# Editing a minibinder against a DUF4145 domain-containing protein

The starting design was a helical minibinder of 86 residues, lying with its first two helices against a DUF4145 domain-containing protein from Xanthomonadaceae.

Target sequence: MFYPRKASIYPPPEPKSDRPDWVWDLGRKDTALSQVIDEMYVARANKLNVLTAIGLRTAFDRASFLLGVDENLSLNKKIEKLVEDGKLGKVEARHIEVAVNAGNAAAHRGWSPDDEQLAALLHVLEQFLRRNFSEPPIGQIGALIPPRPKEKKRGKPPASKAD

Starting binder: SLSKLEKAALRLLKRLAKLASVIDFLSAVPAVFQIAVDTGNKELMKEILKIFLKYIKKKGKKDFTKKEQKKIKKYLKKLKKIIKKH

A model of the two together, with the target as the first chain:
């Protein structure tokens, strides 16, 4: 896959009646994330709440990868890492934990959120994505200065992953 | 012959096949299949089965846990049975 640089296009508007405008910014950063989000909103508009919850969880997981989190961590550990890296506030982390757990329950335990619950969970995800991918992260620029990544442990500490 | 919704659901299923964990993908298959059951759309049912079979083949049977293998067998049996009835 590829995506164009910022010298891109005066696009004629793509017809997307249900999609938030910030999804266009996601497409410039990652096509796979943008496409999951787009199709998730179609599922939501059609009250396919299990699919929407799974898509939400998948979108969060992809976003954490794009923000540099080790893909081998559990989703809860990914949330912790995002807080440590300054990419997620502690209050937002608690809210994202709820969203991830709801996606877990939908996928694994047969729980289906109702429309209001799903809207609340999507709002949390949207705030997280918009802050990290749609707006300049002025305060986060300093937190990213040391990310010459090496030696990221490749999935090893079993002691803290009792989940 | 696929509606806009049905095409979007198939695209989402294909995305989940690439990005989601095995268990999340396996949970999405029946959720998408329910759309085809609700609409009586046999073409969609066959497309979903095709995606599912391709996913299984690409990953290889050895890449699934015992529990996942059992779930795969149950889902394949149910999907094929429903397709024959419609």
């Amino acid at each position: 896959m590829f995506y164009p640089r910022k010298a891109s296009i005066y696009p004629p508007p793509e017809p997307k009646s249900d999609r938030p405008d910030w999804v266009w910014d996601l497409g410039r950063k990652d096509t796979a994330l943008s496409q999951v989000i787009d199709e998730m909103y179609v599922a939501r508009a059609n009250k396919l709440n299990v699919l929407t919850a799974i898509g939400l969880r998948t979108a969060f997981d992809r976003a954490s990868f794009l923000l540099g989190v080790d893909e081998n961590l559990s989703l809860n550990k990914k949330i912790e890492k995002l807080v440590e890296d300054g990419k997620l506030g502690k209050v937002e982390a608690r809210h994202i934990e709820v969203a991830v757990n709801a996606g877990n329950a939908a996928a694994h335990r047969g729980w289906s959120p109702d429309d209001e619950q799903l809207a609340a969970l999507l709002h949390v995800l949207e705030q997280f994505l918009r802050r990290n991918f749609s707006e300049p992260p002025i305060g986060q620029i300093g937190a990213l200065i040391p990310p010459r990544p090496k030696e990221k442990k490749r999935g090893k500490p079993p002691a803290s992953k009792a989940d | 012959s696929l509606s806009k919704l049905e095409k979007a659901a198939l695209r989402l299923l294909k995305r989940l096949a690439k990005l989601a964990s095995v268990i999340d993908f396996l949970s999405a298959v029946p959720a998408v299949f329910q759309i085809a059951v609700d609409t009586g759309n046999k073409e969609l049912m066959k497309e979903i089965l095709k995606i599912f079979l391709k996913y299984i083949k690409k990953k290889g049977k050895k890449d699934f846990t015992k529990k996942e293998q059992k779930k795969i067998k149950k889902y394949l049996k149910k999907l094929k049975k429903i397709i024959k009835k419609h």

The binder's helix 1 ran along the target from Ala32 to Asn46, with its Arg11 and Arg15 forming salt bridges to target Glu39. Helix 2 covered target Leu48 and Leu51 and reached Arg57, Ala107 and His108. All structures and binding outcomes here were computed, and none was measured.

## p.Leu12Glu and p.Ile35Lys

Binder Leu12, in helix 1, rested on target Glu39, and Ile35, in helix 2, on target Leu48. With these edits, binding was expected to decrease sharply relative to the starting design. No reliable pose emerged. Charge probably suited these sites poorly, especially an acid beside Glu39, but neither edit was tested alone.

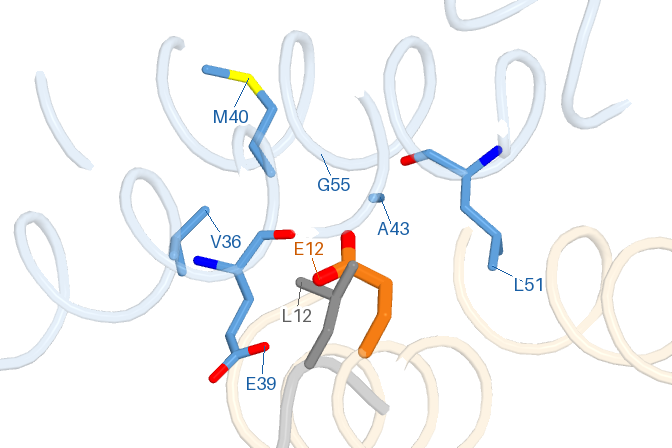
The p.Leu12Glu site near target Glu39, Met40 and Leu51, with the old side chain gray, the new one orange and target residues blue. Dashes in these pictures mark polar contacts in a single prediction; a bond that most other predictions lack is treated as absent in the text.

## p.Leu16Phe

Binder Leu16, in helix 1, packed against target Ile54 and Thr58. In the p.Leu16Phe variant, the predicted interaction was weakened. The ring touched only Ile54, and binder Ala31 lost target Leu51. A rigid aromatic may have fitted less well than leucine, which stayed.

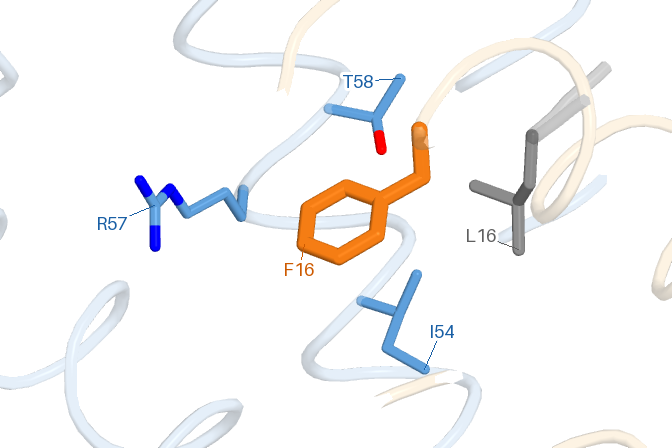
The p.Leu16Phe edit beside target Ile54, Arg57 and Thr58.

## p.Leu5Arg

Binder Leu5, early in helix 1, leaned on target Asn46. The predicted effect of p.Leu5Arg was stronger binding, and the edit was carried forward. Arginine hydrogen-bonded to the Asn46 backbone while packing against Asn46 and Leu48, so its polar tip and long stem probably both helped. Other contacts shifted: binder Ala9 gained target Leu48 and Leu12 gained Leu51, while Leu16 lost Ile54.

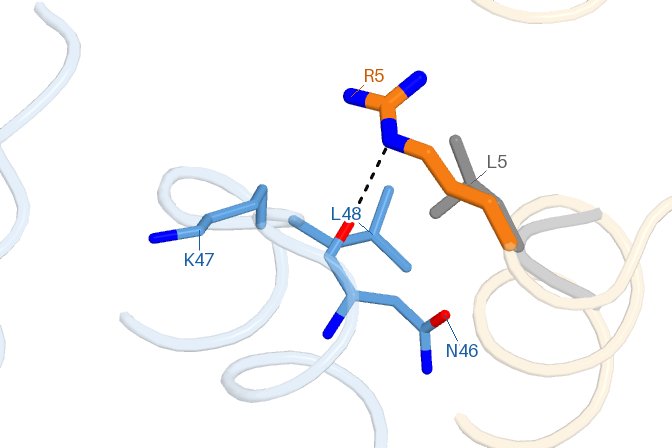
The p.Leu5Arg edit near target Asn46, Lys47 and Leu48, with the old binder overlaid on the new pose.

## p.Pro30Arg

Binder Pro30, in helix 2, had no consistent target contact. With p.Pro30Arg, binding was expected to increase over the best design so far, and this edit was also kept. Arginine donated a hydrogen bond to the backbone of target Ala107, near a helix end, where exposed carbonyls suit a positive group. Removing proline may also have steadied the binder's helix.

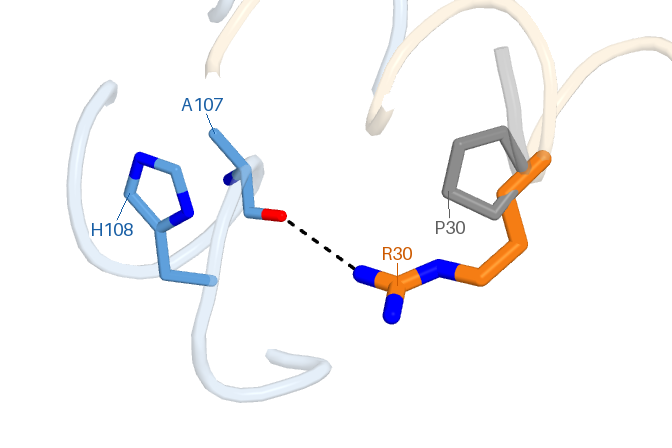
The p.Pro30Arg edit beside target Ala107 and His108.

## p.Lys4Leu

Binder Lys4, in helix 1, only grazed target Asn46. In the p.Lys4Leu variant, the modelled interaction was preserved. Leucine made equally little contact, suggesting a peripheral position, and Lys4 was retained.

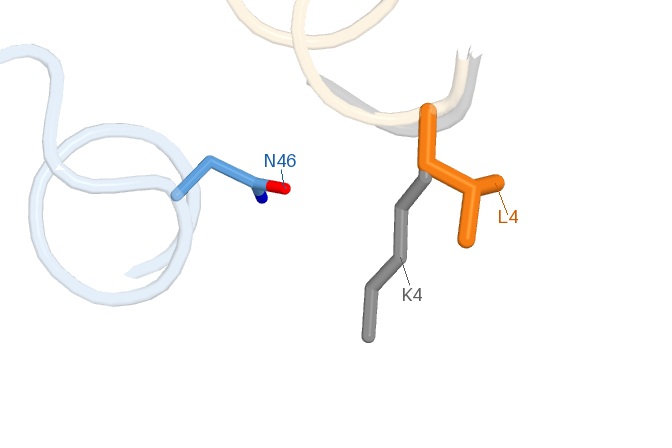
The p.Lys4Leu edit near target Asn46.

## p.Ile56Val

Binder Ile56, in helix 3, made no lasting contact with the target. Binding with p.Ile56Val was predicted to be neither stronger nor weaker. Valine also stayed clear of the interface, which probably explained the indifference, and the edit was dropped.

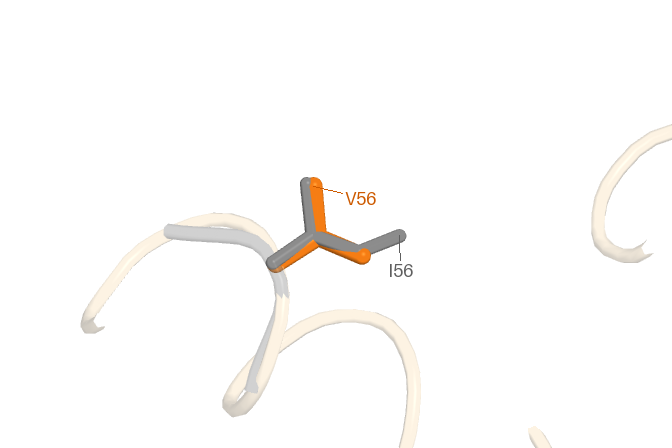
The p.Ile56Val edit, with no target residue close enough to be drawn.

## p.Leu12Asn and p.Ser27Ile

Binder Leu12 now packed against target Glu39, Met40 and Leu51. Ser27, in helix 2, touched target Ala107 and hydrogen-bonded to its backbone. With both edits, binding was expected to fall below that of the best design so far, so neither was kept.

Asn12 hydrogen-bonded to the Glu39 backbone and held Leu51 but lost Met40. Ile27 packed against Ile54 and Ala107 without the hydrogen bond. Poorer nonpolar packing at position 12 or extra bulk at 27 could have been responsible.

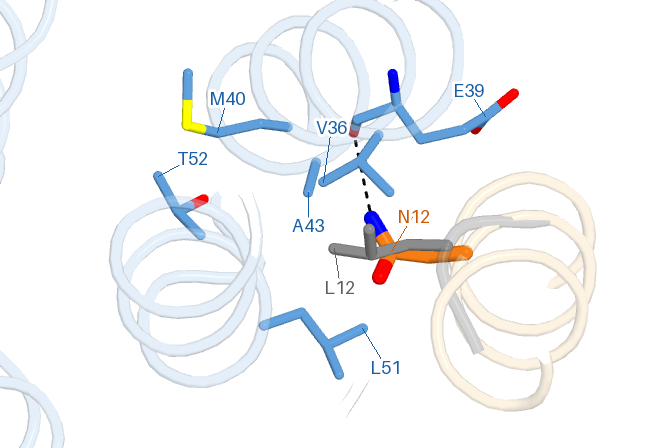
The p.Leu12Asn site among target Glu39, Met40 and Leu51.

## p.Asp24Glu

Binder Asp24, in helix 2, formed a salt bridge with target Arg57 and a hydrogen bond with His108. In the p.Asp24Glu variant, the predicted interaction held level. The longer acid exchanged those bonds for packing on Arg57 and a hydrogen bond to Thr58, and it approached the like-charged target Asp61. Gains and losses may have cancelled, and Asp24 stayed.

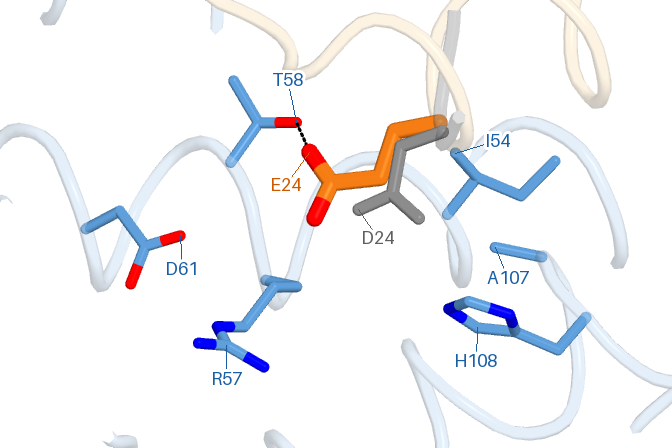
The p.Asp24Glu edit near target Arg57, Thr58, Asp61 and His108.

## p.Arg11Lys and p.Ser27Ala

Binder Arg11, in helix 1, formed a salt bridge with target Glu39, while Ser27 hydrogen-bonded to target Ala107. The computed effect of these edits was little change in binding, and they were not adopted. Lys11 and Ala27 still touched those partners but lost the polar bonds, and binder Ala28 gained target Ile54. Neither bond appeared essential.

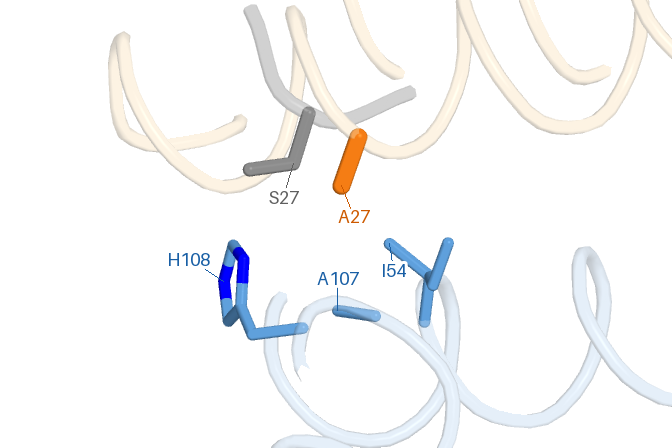
The p.Ser27Ala site beside target Ile54, Ala107 and His108.

## p.Ala8Gly and p.Ala31His

Binder Ala8, in helix 1, sat against target Asn46, and Ala31, in helix 2, against target Leu51. With this pair, binding was expected to stay level with the best design so far. Gly8 merely brushed Val42 and Leu48, His31 packed on Val50, and binder Ser27 gained a hydrogen bond to target His108. The new contacts may have offset the lost ones. Both alanines remained.

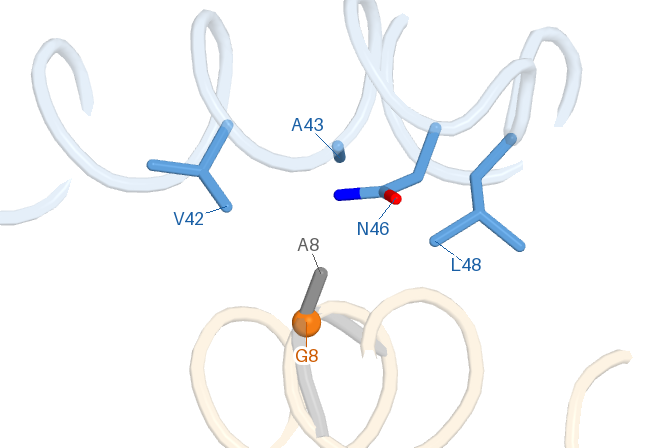
The p.Ala8Gly site near target Val42, Asn46 and Leu48.

## p.Ala9Leu and p.Leu19Lys

In helix 1, binder Ala9 touched target Leu48, and Leu19 lay among target Ala32, Val36, Thr58 and Arg62. In this variant, the predicted interaction was greatly weakened, and both edits were discarded. With no dependable pose, the cause was uncertain. Leucine may have crowded position 9, or lysine may have placed charge in a largely nonpolar patch beside Arg62.

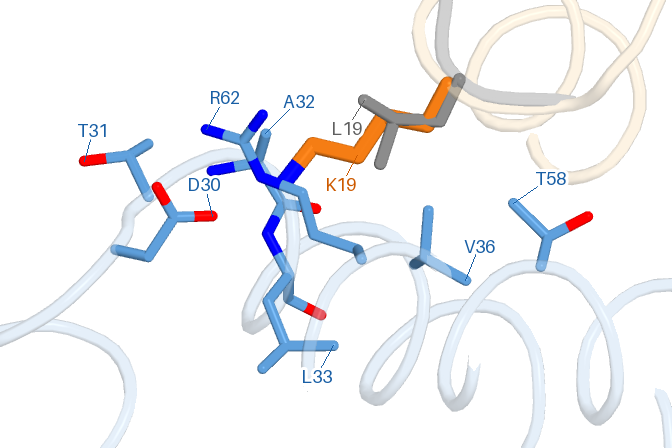
The p.Leu19Lys site near target Ala32, Val36, Thr58 and Arg62, with the variant overlaid on the earlier design's pose.

## p.Ala9Trp

Here binder Ala9, resting on target Leu48, was edited alone. The predicted effect of p.Ala9Trp was much weaker binding, so alanine stayed. Tryptophan reached Asn46 and Leu48, but binder Arg5 lost its backbone hydrogen bond and its Leu48 contact, and Leu12 lost target Met40. The bulky ring probably displaced its neighbours, costing more than it added.

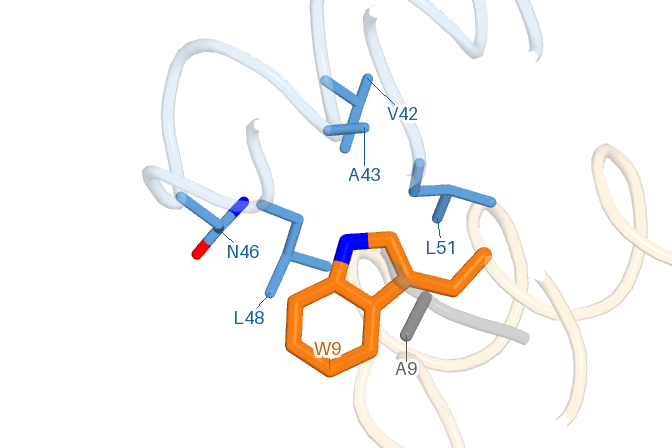
The p.Ala9Trp edit among target Asn46, Leu48 and Leu51.

## p.Arg15Pro

Binder Arg15, in helix 1, hydrogen-bonded to target Gln35 and packed against Gln35, Val36 and Glu39. With p.Arg15Pro, binding was expected to remain about the same. Proline kept the packing without the hydrogen bond, while binder Leu16 regained target Ile54. The contacts did not explain why a residue that usually disrupts helices was tolerated. Arg15 was retained.

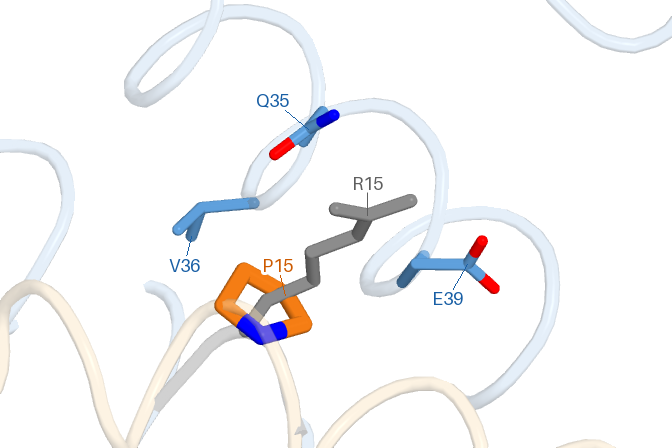
The p.Arg15Pro edit beside target Gln35, Val36 and Glu39.

## p.Lys4Gly and p.Ala9Val

Binder Lys4 skimmed target Asn46, and Ala9 lay against target Leu48. In this variant, the modelled interaction was severely weakened, and neither edit was kept. Gly4 made no consistent contact. Val9 still touched Leu48, but binder Leu12 lost target Met40 and Arg15 lost its packing on Glu39. Crowding at position 9 would fit all the larger residues tried there, although glycine could also have loosened the helix.

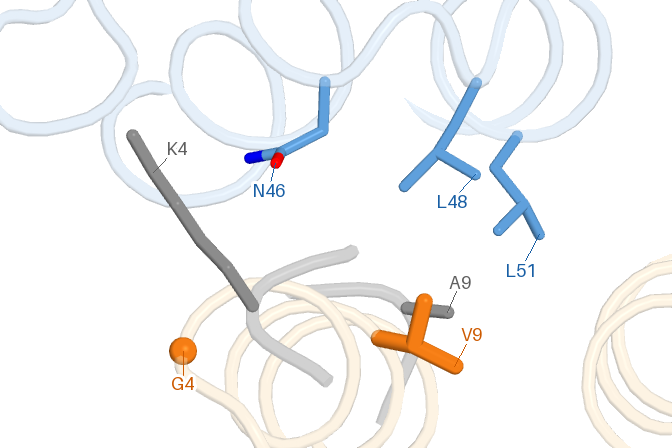
The p.Ala9Val and p.Lys4Gly edits near target Asn46, Leu48 and Leu51.

## p.Ser27Gly and p.Val32Ala

In helix 2, binder Ser27 hydrogen-bonded to target Ala107, and Val32 packed on target Leu51. The predicted effect of these edits was stronger binding, and both were carried forward. Gly27 only brushed Ile54 and Ala107, and Ala32 scarcely met Leu51, but binder Asp24 gained packing on target Arg57 and Ala31 on Val50. Smaller side chains may have let the helix settle more comfortably, though the separate contributions were unknown.

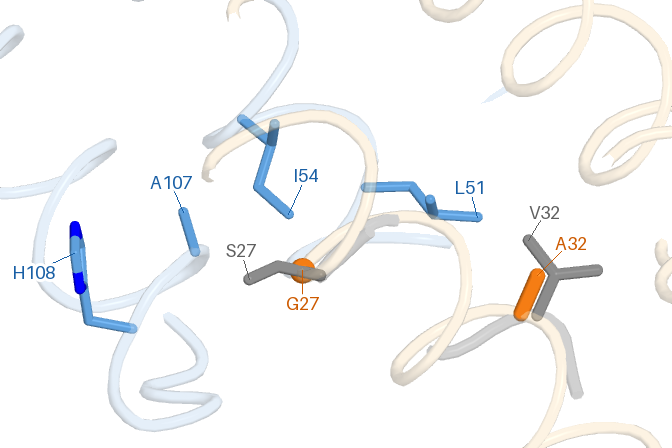
The p.Ser27Gly and p.Val32Ala edits near target Leu51, Ile54, Ala107 and His108.

## p.Ala20Ile

Binder Ala20, in the loop between helices 1 and 2, touched target Thr58. With p.Ala20Ile, binding was expected to match the best design so far. Isoleucine still packed on Thr58. Binder Ala28 gained target Ile54, but Ala9 lost Leu48 and Arg5 lost a hydrogen bond to the Lys47 backbone. The added bulk apparently just redistributed contacts, and Ala20 stayed.

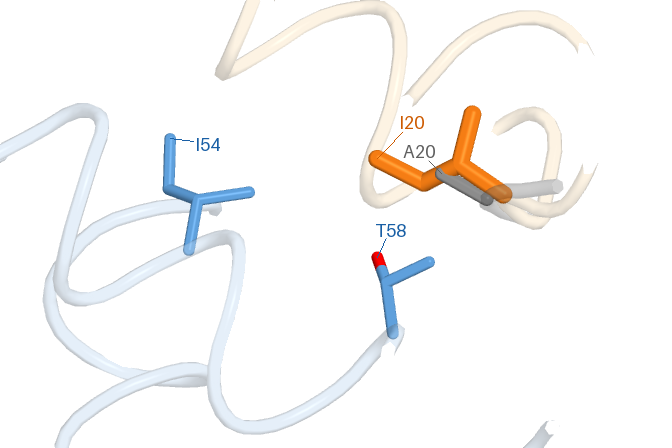
The p.Ala20Ile edit beside target Ile54 and Thr58.

## The final design

The best design overall carried p.Leu5Arg, p.Pro30Arg, p.Ser27Gly and p.Val32Ala. It had a confidently modelled interface and was predicted to bind far better than the starting design.

Final binder: SLSKREKAALRLLKRLAKLASVIDFLGAVRAAFQIAVDTGNKELMKEILKIFLKYIKKKGKKDFTKKEQKKIKKYLKKLKKIIKKH

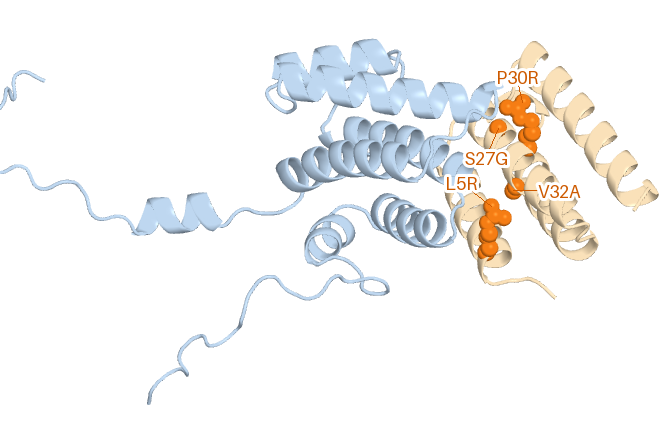
The final complex, with the target pale blue, the binder pale orange and side chains that differ from the start as orange spheres.

## What this target wants from a binder

The predictions favored arginines that reached the target's backbone at both ends of the interface: binder Arg5 at target Asn46 and Lys47, and binder Arg30 at target Ala107 and His108. Between them, they favored leucine at binder positions 12, 16 and 19, covering target Met40, Leu51, Thr58 and Ala32, although only position 16 was tested alone. Binder Arg11 and Asp24 supplied salt bridges to target Glu39 and Arg57, but both tolerated replacements of the same charge.

Small side chains were favored at binder position 9, against target Leu48, and at 27 and 32 as a pair. The predictions argued most clearly against bulk at position 9 and phenylalanine at 16. More tentatively, since those edits came in pairs, they argued against polar or charged residues at 12, 19 and 35.